# Reshaping a nanobody's interface with a HigA antitoxin

An arginine in a loop near the target's N terminus marked one edge of this site, offering a positive charge beside a largely helical surface of asparagines and hydrophobic side chains. The target was the HigA family addiction module antidote protein from Alphaproteobacteria bacterium MarineAlpha3_Bin3, and the binder was a 119-residue nanobody. All structures and binding outcomes described here were computed, not measured.

Target sequence: MDIFSRDVPPTHPGVILAEALENMNLKIMPAASLLGTSRQTLHKIIRGDAPITPPMALKIGTLCGNGPNLWINMQTNHDLWHEARRMRREIEGIEKAVAAR

Starting binder: QVQLQESGGGLVQAGGSLRLSCAASGIIFNINNLAWYRQTPGKQRERIAIINGGDNANYVDSVKGRFTISRDDAKNTMYLQMNSLIPEDTAVYYCNLKLVRNNELEKFWGRGTQVTVSS

Here is the predicted structure of the unmutated complex.
């Protein structure tokens, strides 16, 4: 299913990160230390208030044993779903312009 | 289609050992989380062990030191080594795979294998 056909927003990767840390029995402070970030920043990521950036995806993917691509793809899917809704009129305008060529 | 099949269950005397296996088809384990659950009649299924793609394993207190989860990704097989078995370990044991697909956690289950520990 592509990002435009989903009615429900993709889950923010922070939700999956919280579960992964719990499965590893890692509390927020040790996890933040291992990731080279602040406790506050890690809390924001878990809550969905901050993105997983490519550098953080590398760190998280290494910590969790599942590589960076999983994390960055989840973040990208989340962001694109939201941007597609916000920019709907602009994207439709581009589609019409291309079709008129 | 993802399929998981447990084997290695059976009847064993208290103090004995068993090794459970879980073989997968339709998916490779590689980075995915793998777990063992167990269930006794009338109770909820309980996760007893989990292992990630980096071989980090965690256990519930009731099995720590007695059970060991492991994975062999080349054989696409997960194991549970169960030592020092007690009658309270009697249950159906289920293999579980957790996959992230389209930003959602998906879970796949085997059919289960019976373990019976007699006193």
């Amino acid at each position: 299913m592509d990002i435009f056909s989903r009615d429900v927003p993709p889950t923010h990767p922070g939700v999956i990160l919280a579960e992964a840390l719990e499965n590893m029995n890692l509390k927020i402070m040790p996890a933040a230390s291992l990731l080279g970030t602040s406790r506050q920043t890690l809390h924001k990521i878990i809550r969905g208030d901050a993105p997983i950036t490519p550098p953080m995806a590398l760190k998280i993917g290494t910590l969790c044993g599942n590589g960076p691509n999983l994390w960055i793809n989840m973040q990208t899917n989340h962001d694109l779903w939201h941007e597609a809704r916000r920019m709907r009129r602009e994207i439709e305008g581009i589609e019409k312009a291309v079709a008129a060529r | 289609q993802v399929q998981l099949q447990e084997s290695g269950g059976g009847l064993v005397q208290a103090g004995g050992s068993l090794r459970l296996s879980c073989a997968a088809s339709g998916i490779i384990f590689n980075i995915n989380n793998l777990a063992w659950y167990r269930q006794t009649p009338g109770k909820q299924r309980e996760r007893i062990a989990i292992i990630n793609g980096g071989d980090n394993a965690n256990y519930v207190d009731s099995v720590k030191g007695r059970f060991t989860i492991s994975r062999d990704d080349a054989k696409n097989t997960m194991y549970l080594q169960m030592n020092s078995l007690i009658p309270e370990d009697t249950a159906v044991y289920y293999c579980n795979l957790k996959l992230v697909r389209n930003n959602e956690l998906e879970k796949f289950w085997g059919r289960g294998t019976q373990v019976t520990v007699s006193s």

Numbering runs sequentially along each chain rather than following an antibody scheme. Each candidate was made from, and compared with, the reference, meaning the best design so far.

## 1. N58->V

The binder's N58, in CDR2, hydrogen-bonded to the backbone of target N23 and rested against target M24. The bottom line on N58->V was that predicted binding was unaffected, so the reference stood. Valine kept the M24 contact but lost the bond, while binder R47 gained packing against N23, perhaps compensating.

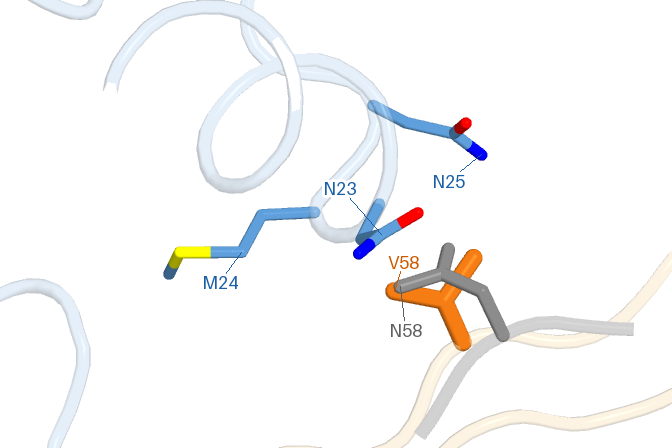
N58->V with target N23, M24 and N25, showing the old side chain in gray, the new in orange and target residues in blue. Here and below, any dashes link polar atoms that lie close in one sampled model; some don't hold up in repeat predictions, and the text doesn't count them.

## 2. N33->A

In CDR1, binder N33 only grazed target N23. N33->A likely made the nanobody a tighter binder than the reference, which this candidate replaced. Alanine also made little contact, but binder N30 now met target L70, binder I31 traded packing for a backbone hydrogen bond to target N66, and binder N52 bonded to the backbone of target L63. The smaller side chain may have let neighboring residues settle.

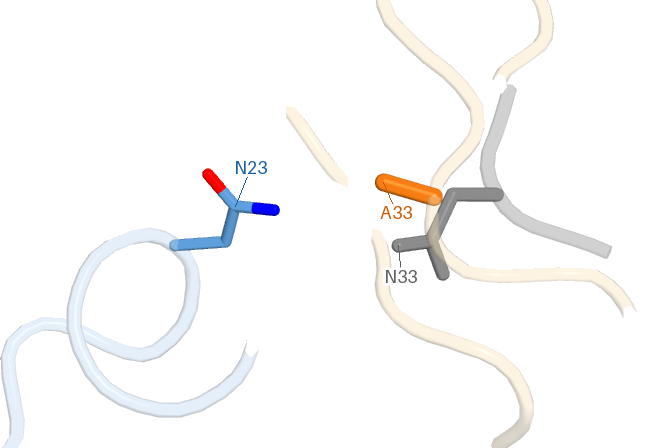
N33->A beside target N23.

## 3. G53->P

Binder G53, in CDR2, shared a backbone-to-backbone hydrogen bond with target C64. Introducing G53->P decreased predicted affinity, and the mutation was dropped. Proline, which has no amide hydrogen to donate, lay against target G65 and N66 instead. Binder I31 also lost its bond to N66, and binder N52 its bonds to target L63 and C64. That wider disturbance may explain the cost.

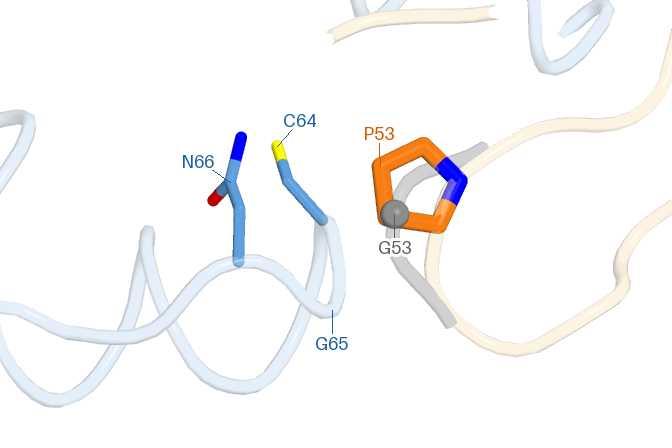
G53->P with target C64, G65 and N66.

## 4. N56->Y

Binder N56, also in CDR2, leaned on target M24. Carrying N56->Y, the binder was essentially unchanged in modelled binding, so asparagine stayed. Tyrosine kept the packing and bonded to the M24 backbone, while binder R47 gained a salt bridge to target E22. These additions brought no evident benefit.

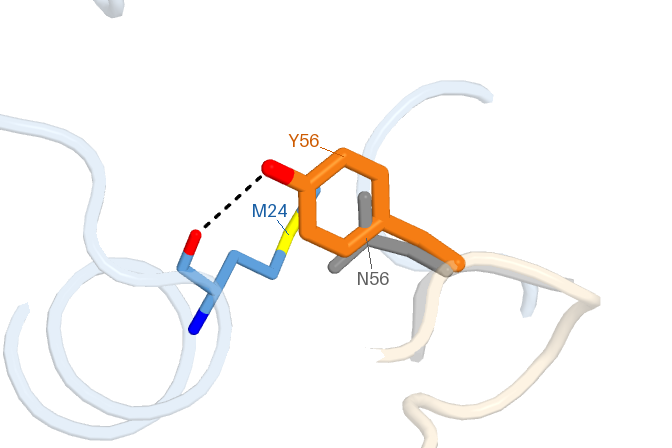
N56->Y next to target M24.

## 5. G54->P

The binder's CDR2 residue G54 brushed target C64 and G65. The G54->P candidate was predicted to associate far less readily than the reference and was discarded. Proline made no lasting contact, and the hydrogen bonds from binder I31 and N52 to target N66, L63 and C64 disappeared. Its rigid ring probably distorted the turn.

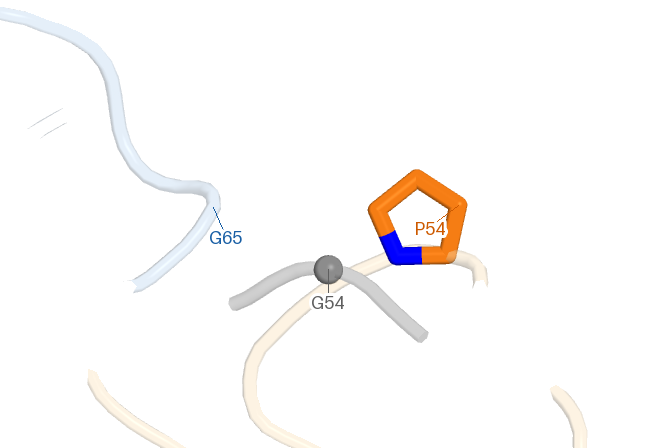
G54->P near target G65.

## 6. I31->L

Binder I31, in CDR1, bonded through its backbone to target N66. The verdict on I31->L was far poorer predicted binding, leaving the reference in place. Leucine packed against N66 without that bond, and binder N30, N52 and G53 lost contacts with target L70, L63 and C64, respectively. In this background, the altered branching may have displaced both CDR1 and CDR2.

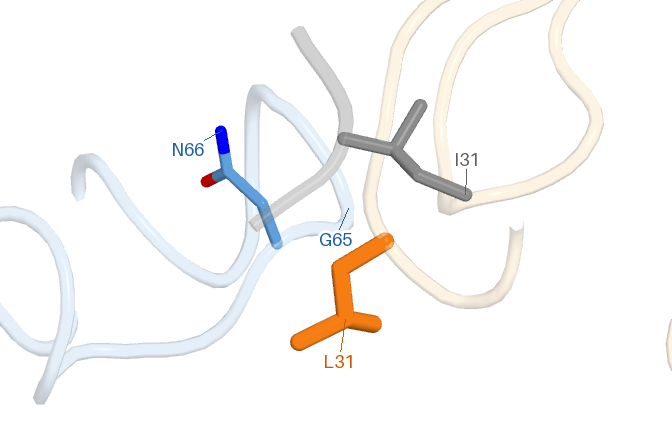
I31->L with target G65 and N66.

## 7. L105->A

In CDR3, binder L105 lay against target E19. L105->A likely made the binder neither tighter nor looser, and was not kept. Alanine scarcely reached target I16 and E19, and binder K98 lost its salt bridge to E19, suggesting that these contacts contributed little.

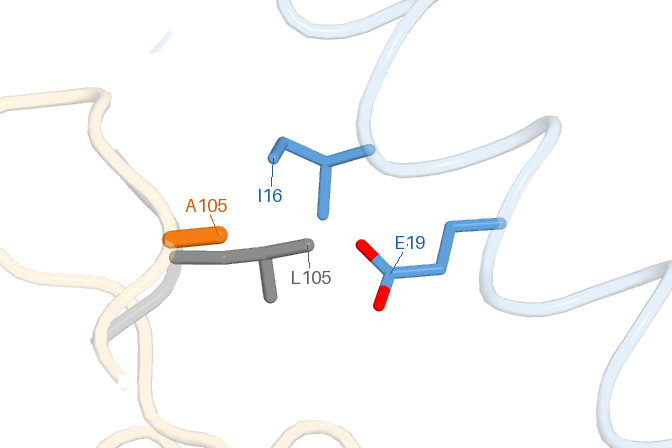
L105->A with target I16 and E19.

## 8. G54->A + N102->D

Binder G54 skimmed target C64 and G65, while the backbone of binder N102, in CDR3, bonded to target R6. Introducing G54->A + N102->D increased predicted affinity, and both were carried forward.

Alanine lightly touched target T62 through G65, and aspartate kept the R6 bond. Binder E104 gained a bond to the backbone of target T11, binder N58 rested on target M24 again, and binder N52 exchanged its bond to target C64 for packing. A negative charge may suit the nearby arginine, and alanine may steady the turn, but neither mutation was tested alone.

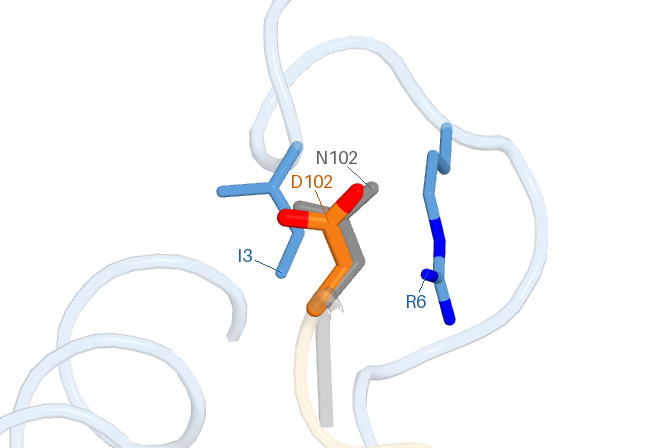
N102->D with target I3 and R6.

## 9. L105->Y

Binder L105 now contacted both I16 and E19 on a target helix. Carrying L105->Y, the binder was impaired in predicted binding, so leucine stayed. Tyrosine kept both contacts and bonded to the I16 backbone, but binder N30, I31 and N52 lost interactions with target L70, N66 and L63. Accommodating the larger ring may have shifted the other loops.

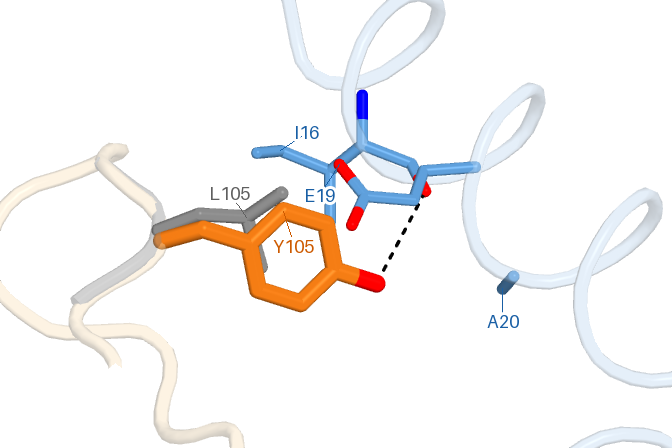
L105->Y with target I16, E19 and A20.

## 10. I31->Y + V100->D

Binder I31 held its backbone bond to target N66, and binder V100, in CDR3, sat against target L70 and M74. The I31->Y + V100->D candidate was expected to associate far less readily than the reference and was rejected. It could not be placed reliably on the target. Burying a charge against hydrophobic residues is a plausible cause, although the bulky tyrosine could also be responsible.

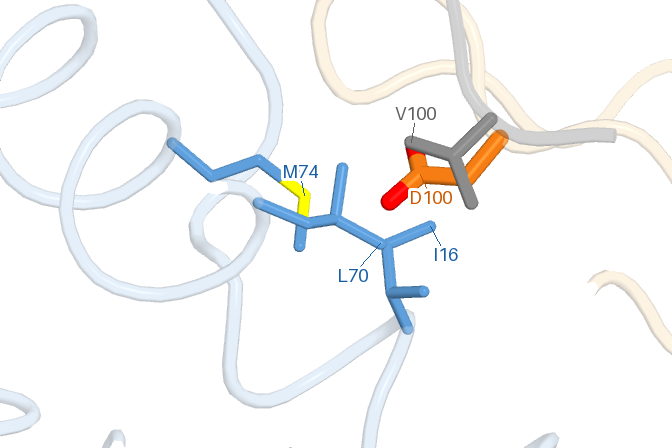
V100->D, laid onto the earlier design's pose, with target I16, L70 and M74.

## 11. G53->P

In the current reference, binder G53 still shared its backbone bond with target C64. The bottom line on G53->P this time was about the same predicted binding, and glycine was retained. Proline rested on target G65, and binder N52 and N58 lost contacts. Unlike in candidate 3, the bond from binder I31 to target N66 survived, possibly explaining the milder result.

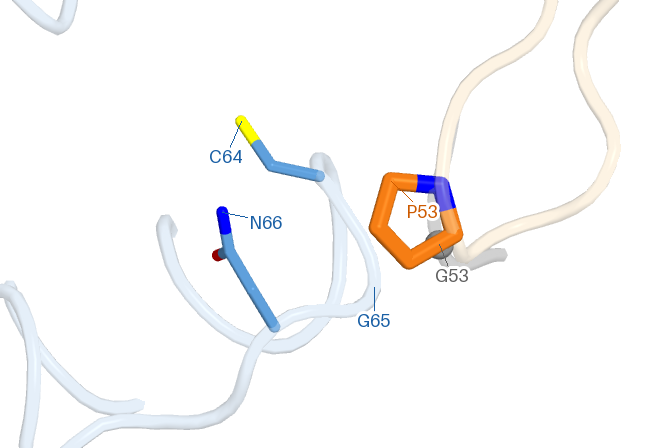
G53->P alongside target C64, G65 and N66.

## 12. N32->V

Binder N32, in CDR1, made only glancing contact with target I16, E19, A20, N23 and N66. N32->V likely made the binder tighter, and this candidate became the reference. Valine's contacts were just as light, but binder V100 gained packing against I16. Binder N58 traded its contact with target M24 for a bond to target N25, and binder N52 lost its bond to target L63. A nonpolar side chain may better suit the neighborhood of I16 and A20.

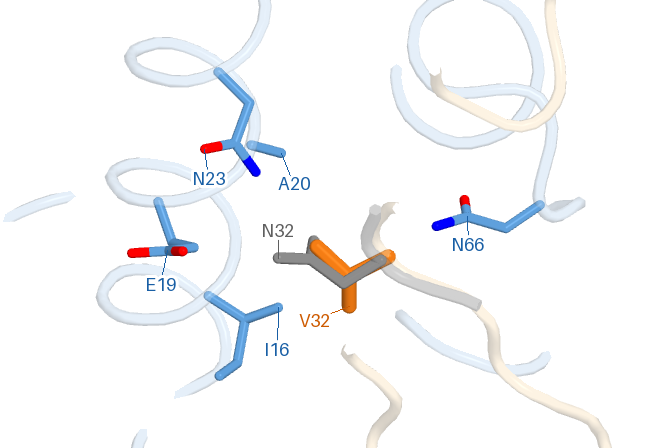
N32->V among target I16, E19, A20, N23 and N66.

## 13. A54->F + E104->W

Binder A54 grazed target T62 through G65, while binder E104, in CDR3, formed a salt bridge with target R6 and hydrogen bonds with target T11. Introducing A54->F + E104->W sharply decreased predicted affinity, and neither was kept. No dependable bound structure emerged. Tryptophan cannot replace the charge pairing, and phenylalanine may have crowded the turn, but their effects could not be separated.

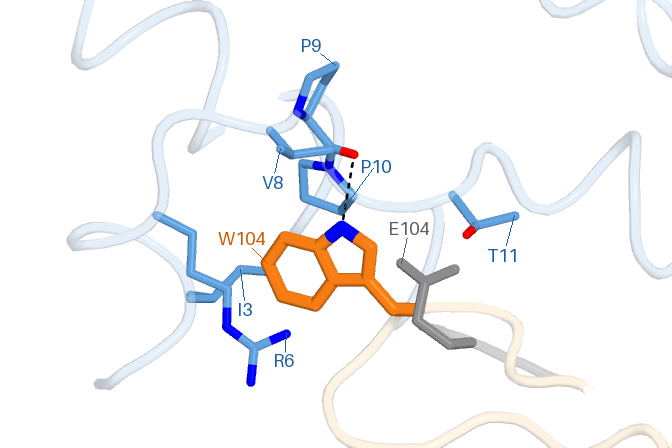
E104->W with target I3, R6, V8, P9, P10 and T11.

## 14. I31->L + I50->V

Binder I31 bonded to target N66, and binder I50, in CDR2, pressed against target N23. Carrying I31->L + I50->V, the binder was about unchanged in computed binding, so the reference stood. Both new residues preserved those interactions. Leucine's keeping the backbone bond may explain the contrast with candidate 6, though either V50 or the intervening mutations could have allowed it.

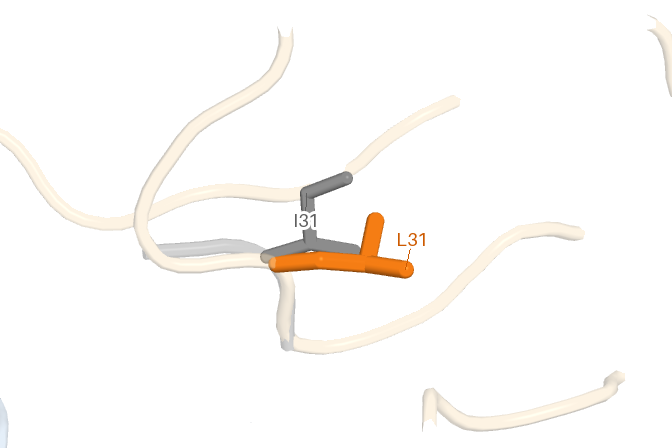
I31->L, with no target residue close enough to be drawn.

## 15. A54->V

Binder A54 lay at the fringe of target T62 through G65. The A54->V candidate was predicted to associate less readily than the reference and was set aside. Valine found no stable contact and no other contacts changed, so they offered little explanation. A branched side chain may fit this turn poorly.

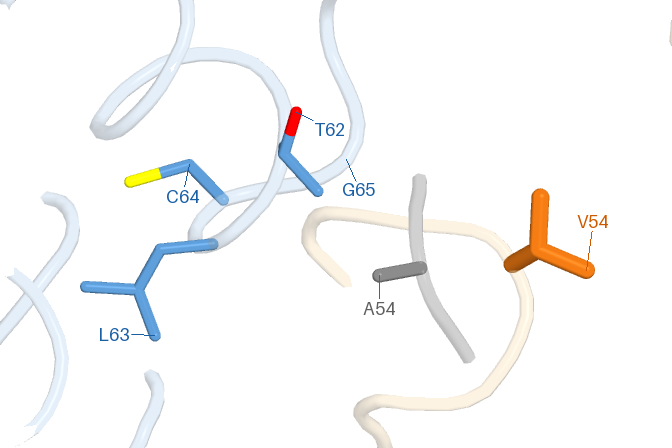
A54->V with target T62, L63, C64 and G65.

## 16. N58->A + N103->P

Binder N58 bonded to target N23 and N25. In CDR3, binder N103 nestled against target I3, P10 and M74, bonding to target N77 and the backbones of T11 and M74. The verdict on N58->A + N103->P was far poorer predicted binding, and the pair was dropped. The bound arrangement was uncertain. Because position 58 had tolerated valine, losing N103 seemed the likelier cause, though that was not isolated.

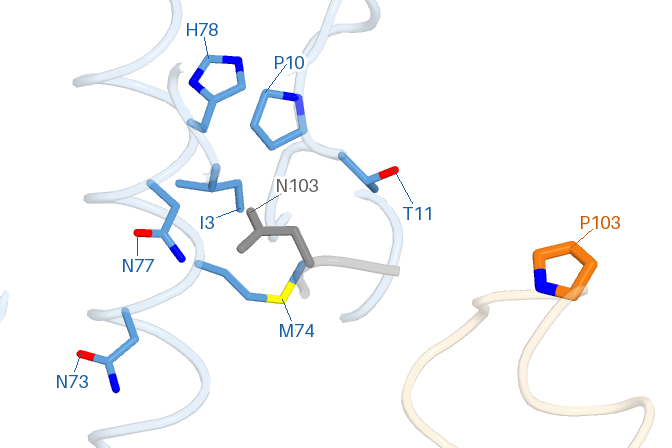
N103->P, laid onto the earlier design's pose, with target I3, P10, T11, N73, M74, N77 and H78.

## What the target wants from a binder

Candidate 12 was the best overall, carrying N32->V + N33->A + G54->A + N102->D, and was predicted to bind far better than the starting nanobody.

Final binder: QVQLQESGGGLVQAGGSLRLSCAASGIIFNIVALAWYRQTPGKQRERIAIINGADNANYVDSVKGRFTISRDDAKNTMYLQMNSLIPEDTAVYYCNLKLVRDNELEKFWGRGTQVTVSS

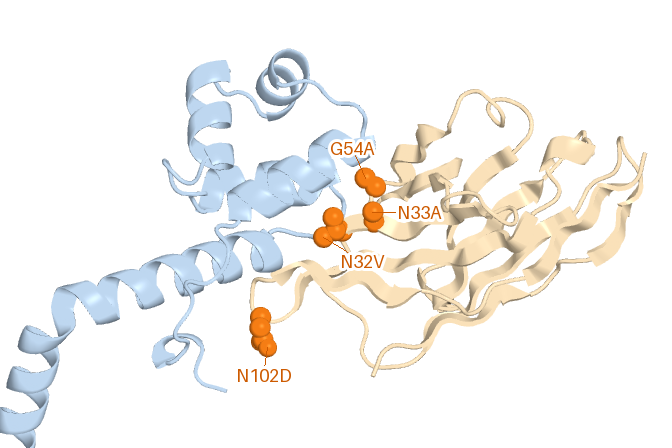
The final complex, with the target in pale blue, the binder in pale orange and side chains that differ from the start as orange spheres.

The predictions favored a binder whose CDR3 placed hydrophobic V100 against target I16, L70 and M74, polar N103 among target T11, M74 and N77, and acidic E104 at target R6, with D102 nearby. Evidence for these positions came from contacts and paired mutations.

In CDR1 and CDR2, they favored compact nonpolar residues at 32 and 33 and a very small one at 54. Backbone bonds from binder I31 and G53 held target N66 and C64, while binder R47, I50, N56 and N58 covered target N23 through N25, where some substitution was tolerated.

The predictions argued against proline or larger side chains at binder position 54 and tyrosine at 105, and suggested caution in replacing V100, N103 or E104. Leucine at 31 and proline at 53 were neutral in one background and harmful in another.